The target was a heme-degrading domain-containing protein from Microbacteriaceae.

Target sequence: MSDPVPGSGIPLSARIRQEEDELDFGSFGYDTAWRIGTWLTERARADSLPVAISIVFGLQRVFHAAMPGTSADNDRWLARKQRVVATYGASSYRVGAEFRERGEDFATHSGYDPAEYAAHGGAVPIRVGGAIVGSVAVSGLAQDADHDLVVEALRAALAAQHAR

Starting nanobody (VHH), numbered sequentially along the chain: QVQLVESGGSLVQPGGSLRLSCAASGRTYDIYAMGWFRQAPGKEREFVAAIKWLSGTTNYADSAKGRFTLSRDNTKNTVYLQMNSLKPDDTAVYYCAASKRSLGPDKESAYAYWGQGTQVTVSS

Structure prediction before any mutation:
């Protein structure tokens, strides 16, 4: 659970929405997916992070990597987080925060099967011209760390795209 | 790009309290954490506390746990370090820092922007 910081006036879900609104690509093809996936993989290798990484365009898996310390359970977490993104059009962290801010638990109040859906941080939409075309996900750290790592990778890719 | 201005450093008696502030200006959307480090005379700079900018999750050095509380006001881009039960060993220059890396908020190497420091002296 994310504790609100004393003196903070902006809910977590609203801050995540602002972050997501800024992550809008001019284009996002298979080369972009490869660059983000390898960026995440190289960071995970350099810092010995026990994470699994998944990038999907709709129903197509376009990148997957797993680091030492992960298992098939991480693959299930990736899929559960990415289903939330596909369903809600928002990061899995934002969706979870929205439920918690209403005093609700996603697993019991959403109507979705918790074996297939998890509103936990770590999956972020890929937006191209405002349209969501897929998602990038990480599983293996605390949910805020999984989320922030994906956002960092997306920001690096967006900055590189603008520099061209 | 990001400028950090610390304030609130002072001379206090042992057992006393002090509140440090750090105001960030020019902040980009890619700041992930703000932290406090301290450097006592003749010692290496060491981690004190950090707060994740988005989630508000806090990390504390063992020496700070239970005595120091880190908080933030994201409407003012300011973090606060409330220091209670101060000891002579807490005497140091305290530095505010901002991270452009999403991980390792207890590591000095994760921080790209630094303030000039504010002196805290706990005199017995």
């Amino acid at each position: 659970m994310s504790d609100p910081v004393p003196g903070s006036g902006i809910p977590l879900s609203a801050r995540i929405r602002q972050e997501e609104d800024e992550l809008d690509f001019g284009s996002f093809g298979y080369d972009t997916a490869w660059r983000i996936g390898t960026w995440l993989t190289e960071r995970a290798r350099a810092d010995s992070l026990p994470v699994a990484i998944s990038i999907v365009f709709g129903l197509q898996r376009v990148f997957h990597a797993a680091m030492p310390g992960t298992s098939a359970d991480n693959d299930r977490w990736l899929a559960r987080k990415q289903r939330v993104v596909a369903t809600y059009g928002a990061s899995s962290y934002r969706v979870g925060a929205e439920f918690r801010e209403r005093g609700e638990d996603f697993a019991t109040h959403s109507g979705y099967d918790p074996a297939e859906y998890a509103a936990h941080g770590g999956a972020v939409p890929i937006r191209v011209g405002g349209a969501i075309v897929g998602s990038v996900a990480v599983s293996g750290l605390a949910q805020d760390a999984d989320h922030d790592l994906v956002v960092e990778a997306l920001r690096a890719a967006l900055a590189a795209q603008h520099a061209r | 790009q990001v400028q950090l201005v610390e304030s609130g450093g002072s001379l206090v008696q042992p057992g006393g309290s002090l509140r440090l502030s750090c105001a960030a200006s020019g902040r980009t959307y890619d700041i992930y954490a703000m932290g406090w480090f301290r450097q006592a005379p003749g010692k290496e700079r060491e981690f004190v506390a950090a707060i994740k900018w988005l989630s508000g999750t806090t990390n504390y050095a063992d020496s700070a746990k239970g005595r120091f509380t880190l908080s933030r006001d994201n409407t003012k881009n300011t973090v606060y370090l409330q220091m209670n039960s101060l000891k002579p060993d807490d005497t140091a220059v305290y530095y505010c820092a901002a991270s452009k890396r999403s991980l390792g908020p207890d590591k000095e190497s994760a921080y790209a922007y630094w303030g000039q420091g504010t002196q805290v002296t706990v005199s017995s």

All structures and outcomes described here were predicted computationally, and none has been tested by experiment.

## Trial 1: L54A

The CDR2 mutation L54A lowered predicted affinity sharply. In the starting design, L54 lay against target residues L12, R15, I16 and Y93 and made a backbone hydrogen bond to R15. The alanine variant could not be placed with confidence, probably because a methyl group is too small to fill this largely hydrophobic patch. The starting design remained the incumbent.

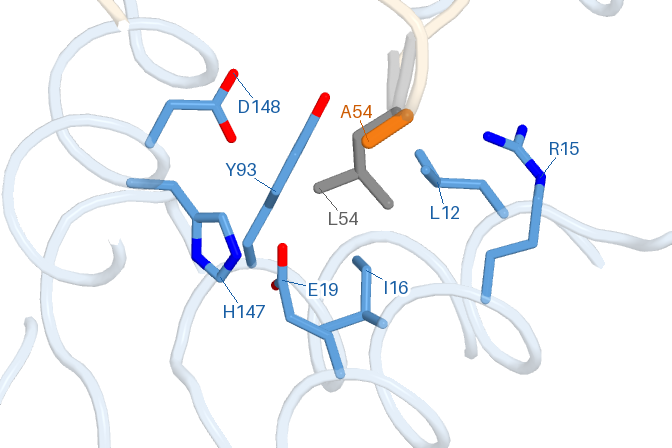
L54A overlaid on the incumbent's pose near target L12, R15, I16 and Y93, with the old side chain in gray, the new one in orange and target residues in blue. These views use one predicted model apiece and draw its polar contacts as dashes; the description keeps to bonds found in a majority of the models.

## Trial 2: D30Y

Predicted affinity fell steeply with D30Y in CDR1, and the mutation was discarded. D30 had only grazed target R155, yet the variant had no reliable binding geometry. So slight a contact explains little, although losing a negative charge near the arginine may have mattered.

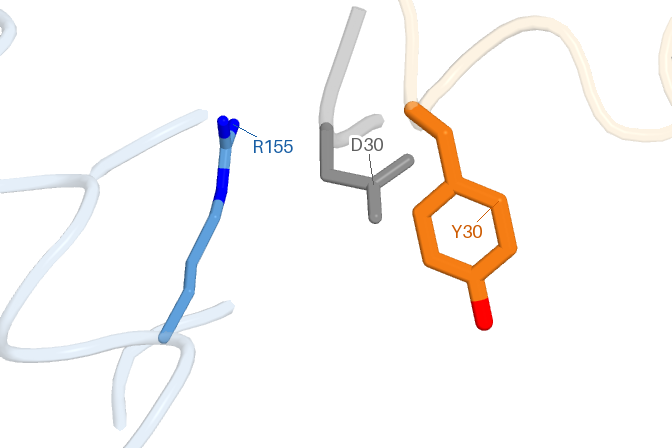
D30Y superimposed on the incumbent's pose, beside target R155.

## Trial 3: G56R

G56R, in CDR2, caused a large decrease in predicted affinity and was rejected. The glycine had brushed target V5, whereas the arginine hydrogen-bonded to the backbone of target S8 and pressed against target R15. The binder shifted, and its framework residue R72 no longer lay near R15. Repulsion between the new arginine and R15 plausibly outweighed the added contacts.

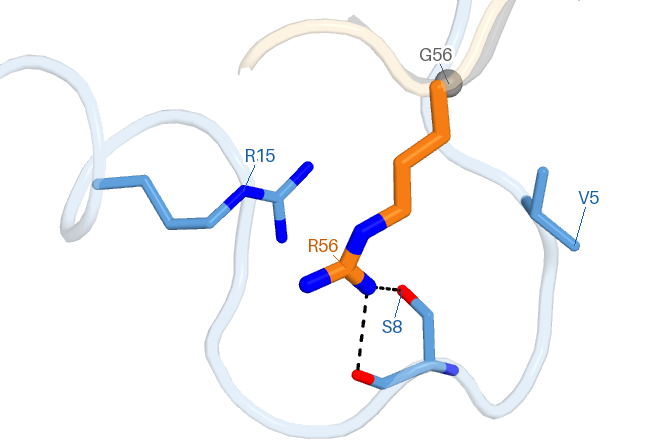
G56R with target V5, S8 and R15.

## Trial 4: D30I

With D30I in CDR1, predicted affinity dropped far below that of the incumbent, which was retained. The aspartate's marginal contact with target R155 gave way to an uncertain placement of the whole binder. An aromatic and a branched aliphatic residue had now fared alike, suggesting that the position needed its charge or disfavored hydrophobic bulk.

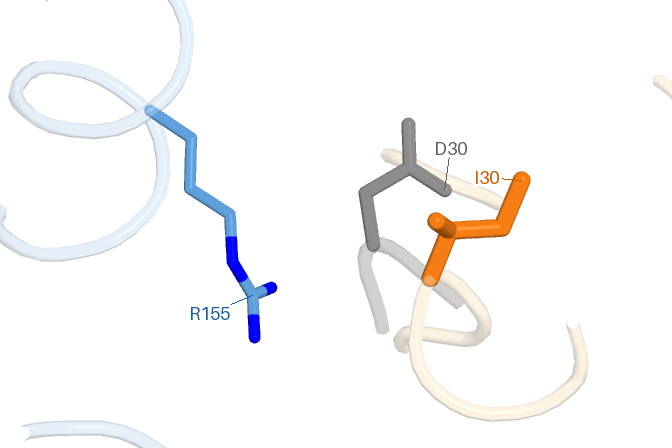
D30I laid onto the incumbent's pose, next to target R155.

## Trial 5: S55I

The CDR2 mutation S55I greatly reduced predicted affinity and was not kept. S55 had rested against target D144 and hydrogen-bonded to it, while the variant yielded no dependable complex. Isoleucine has no hydroxyl to offer the carboxylate, and its larger side chain may also have crowded the site.

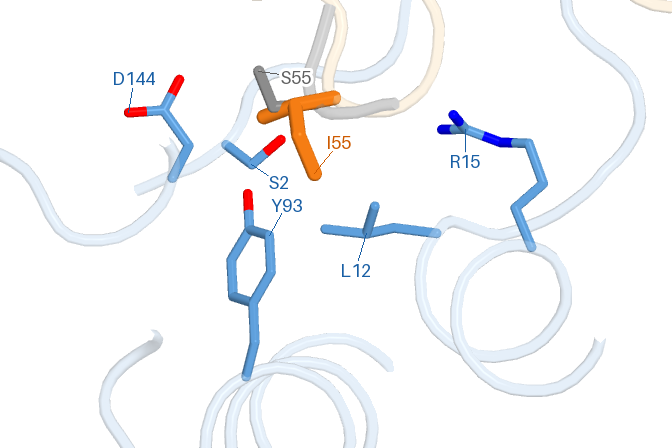
S55I overlaid on the incumbent's pose, with target L12, R15, Y93 and D144.

## Trial 6: S102R

Introducing S102R into CDR3 brought a steep fall in predicted affinity, leaving the incumbent unchanged. S102 had sat against target D148 and E152, bonding to E152 through both its backbone and its hydroxyl. Although arginine might seem suited to these acidic neighbors, no convincing pose emerged. The space was probably too tight for a long side chain.

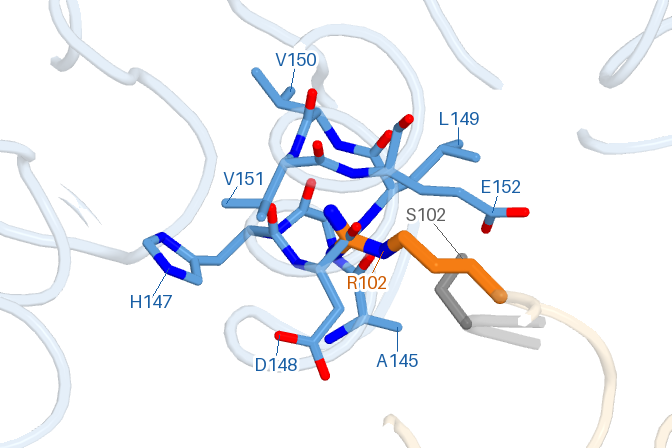
S102R superimposed on the incumbent's pose, against target A145 through E152.

## Trial 7: Y32F

Predicted affinity rose with Y32F in CDR1, and this variant became the incumbent. The tyrosine had contacted target D148, E152 and R155 and hydrogen-bonded to R155. Phenylalanine gave up that bond but kept all three neighbors and added target V151. The fit of the ring against the helix therefore appeared to matter more than the hydroxyl.

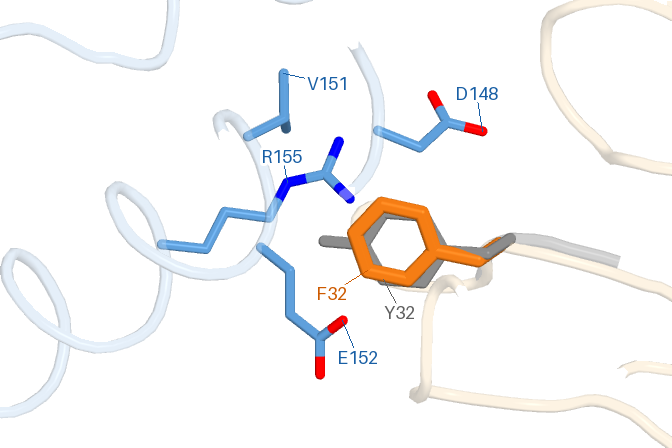
Y32F with target D148, V151, E152 and R155.

## Trial 8: K52F

K52F, in CDR2, decreased predicted affinity markedly relative to the Y32F incumbent and was dropped. K52 had formed a salt bridge with target D144, and with phenylalanine the binder's position became uncertain. A nonpolar ring cannot pair with the aspartate's charge, which likely accounted for the loss.

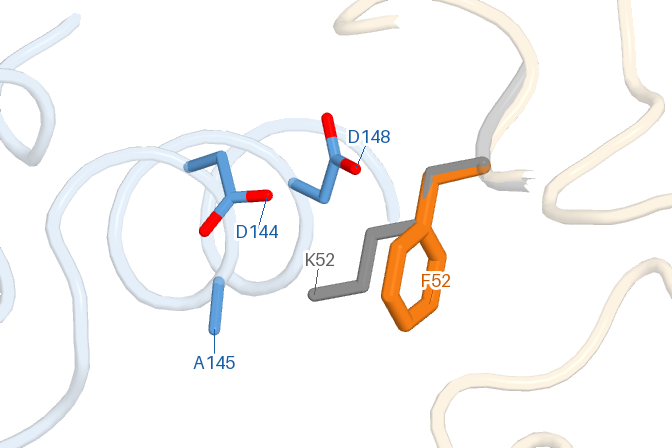
K52F laid onto the incumbent's pose, near target D144, A145 and D148.

## Trial 9: L54E

A large fall in predicted affinity followed L54E in CDR2, so leucine was retained. Its contacts with target L12, R15, I16 and Y93 were not replaced by any trustworthy arrangement. Glutamate could in principle pair with R15, but the cost of burying a charge among the hydrophobic residues presumably dominated.

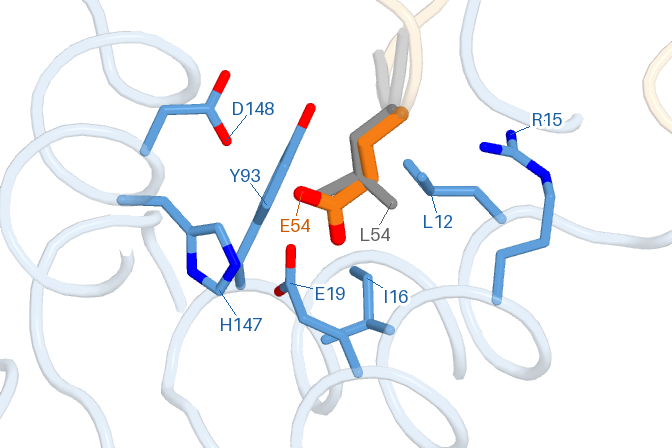
L54E overlaid on the incumbent's pose, among target L12, R15, I16, E19 and Y93.

## Trial 10: A33I

The CDR1 mutation A33I increased predicted affinity and joined Y32F in the incumbent. Neither alanine nor isoleucine made a persistent contact with the target, and elsewhere binder L103 lost its contact with target L149. The contacts thus did not explain the gain. One possibility is that the larger side chain steadied the binder's own loops.

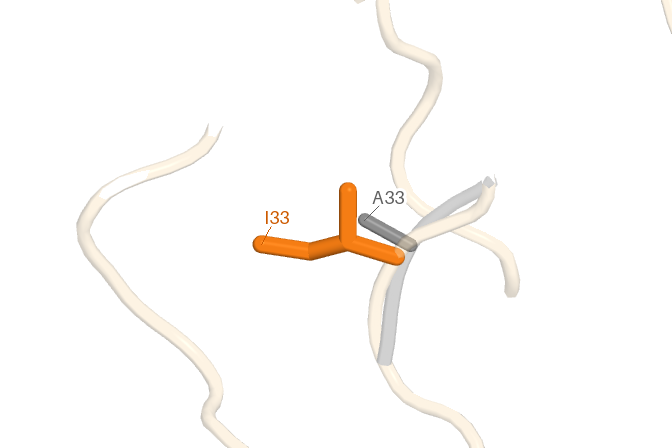
A33I, with no target residue near enough to be shown.

## Trial 11: K100N

Predicted affinity was essentially unchanged by K100N in CDR3, and the incumbent kept its lysine. Both residues only skimmed target E152. The lysine had formed no salt bridge there, which may explain why its charge was dispensable.

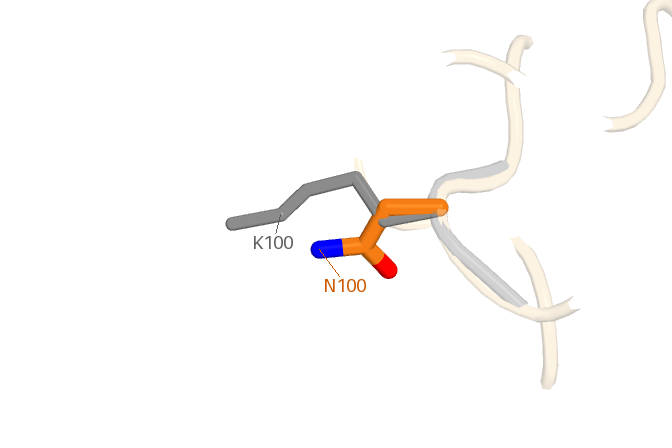
K100N, with no target residue within drawing distance.

## Trial 12: K52S

K52S in CDR2 sharply reduced predicted affinity and was set aside. The salt bridge to target D144 disappeared, and the binder moved to a pose in which the serine hydrogen-bonded to target E42. Binder L54 lost its backbone bond to target R15, and binder R72 was no longer close to that arginine. Since neither a large nonpolar residue nor a small polar one could replace K52, its charge pair probably helped to anchor the binder.

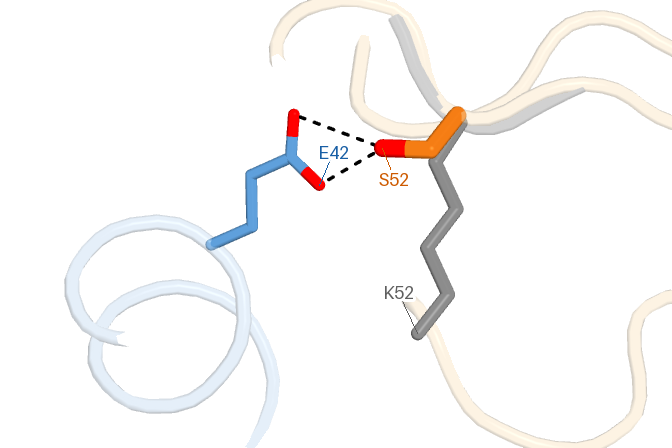
K52S with target E42, the incumbent being superimposed on the variant's pose.

## Trial 13: S102T

With S102T in CDR3, predicted affinity fell substantially, and serine was kept. Threonine preserved the contacts with target D148 and E152, including both hydrogen bonds to E152. Elsewhere, binder framework residue N74 lost its bond to the backbone of target I10 and came to rest on target S8. These modest differences did not readily explain so large a loss, though a tight site intolerant of even an extra methyl group would also fit the S102R result.

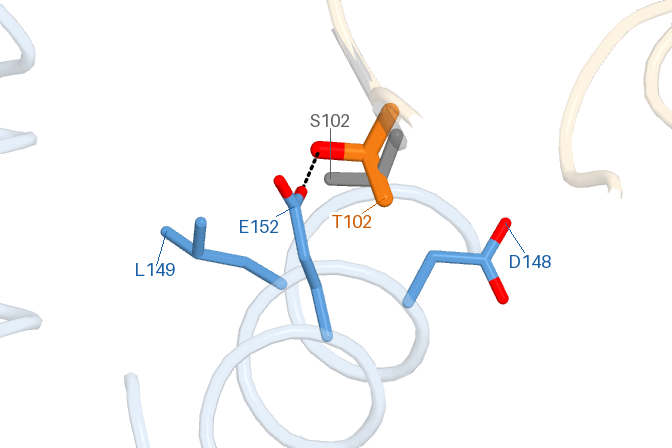
S102T with target D148, L149 and E152.

## Trial 14: F32L

Predicted affinity decreased with F32L in CDR1, which was not adopted. Phenylalanine had spanned target D148, V151, E152 and R155, whereas leucine reached only E152. The salt bridge between binder R101 and target D47 was also lost. Hydrophobicity alone seemed insufficient here, with a broad, flat ring covering the helix better.

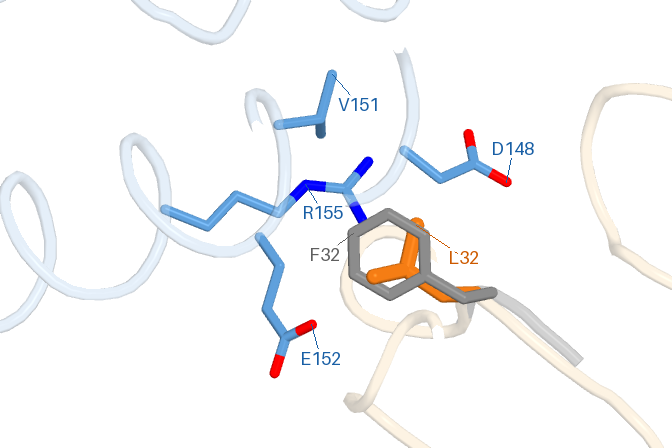
F32L beside target D148, V151, E152 and R155.

## Trial 15: D30E

D30E in CDR1 left predicted affinity about level, and the incumbent stood. Glutamate, like aspartate, made only glancing contact with target R155. Set against the large losses with tyrosine and isoleucine, this suggested that acidic or polar character mattered more than exact length.

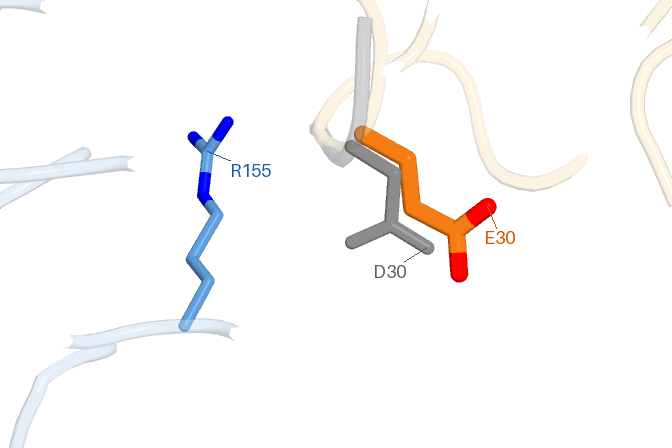
D30E with target R155.

## Trial 16: G56E

The CDR2 mutation G56E raised predicted affinity and was carried forward with Y32F and A33I. In the incumbent, G56 had made no lasting target contact. Glutamate formed a salt bridge with target R15 and a hydrogen bond to the backbone of target G7, while binder N74 gained packing against target I10. Arginine at this position had also reached the target backbone but fared poorly, so charge complementarity with R15 was the likely difference.

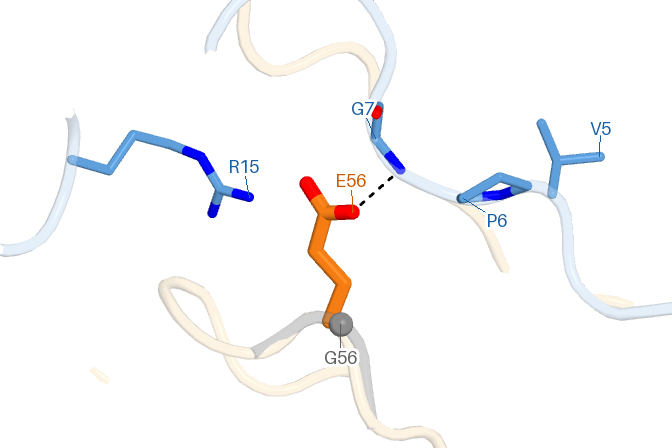
G56E with target V5, P6, G7 and R15.

## Trial 17: L54S

L54S in CDR2 produced a large decrease in predicted affinity and was rejected. Serine kept the backbone bond to target R15 and added a hydrogen bond to target E19, but surrendered the packing against L12, R15, I16 and Y93. Binder K52 gained a salt bridge with target D148, while binder S55 lost its hold on target D144 and binder N74 its bond to target I10. As with alanine and glutamate, the loss of leucine's hydrophobic bulk was the probable cause.

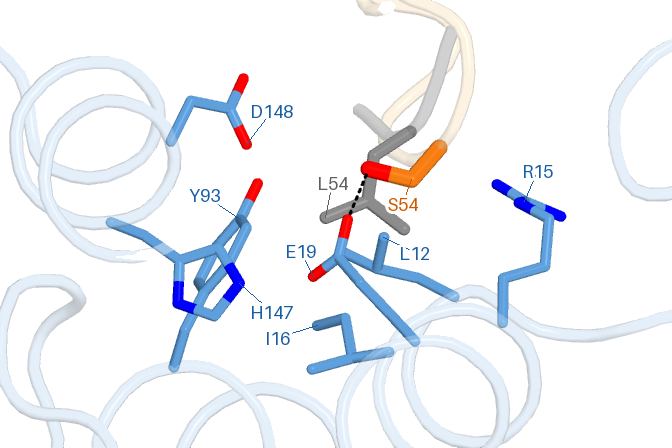
L54S among target L12, R15, I16, E19 and Y93.

## The resulting design

The best design overall carried Y32F, A33I and G56E. Its predicted affinity was far higher than that of the starting nanobody, and its interface was modelled with confidence.

Final sequence: QVQLVESGGSLVQPGGSLRLSCAASGRTYDIFIMGWFRQAPGKEREFVAAIKWLSETTNYADSAKGRFTLSRDNTKNTVYLQMNSLKPDDTAVYYCAASKRSLGPDKESAYAYWGQGTQVTVSS

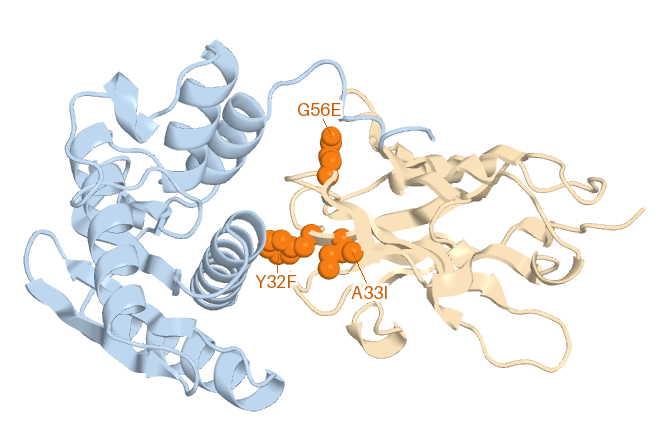
The whole final complex, with the target in pale blue, the binder in pale orange and the side chains altered by Y32F, A33I and G56E as orange spheres.

## What the target asks of a binder

In CDR2, the predictions favored leucine at position 54 to fill the patch formed by target L12, R15, I16 and Y93. They also favored lysine at 52 and serine at 55 to engage target D144, and glutamate at 56 to pair with target R15. Along the target helix bearing D148 and E152, they preferred a phenylalanine ring at binder position 32 and a small serine at 102. An acidic residue at 30 and isoleucine at 33 were favored for less clear reasons. Binder Y29, T57, N74, R101 and L103 also contacted the target, but were never varied.

The changes to avoid, according to the predictions, were small or polar residues at 54, loss of the positive charge at 52, hydrophobic replacements at 30 or 55, arginine at 56, loss of the ring at 32 and added bulk at 102.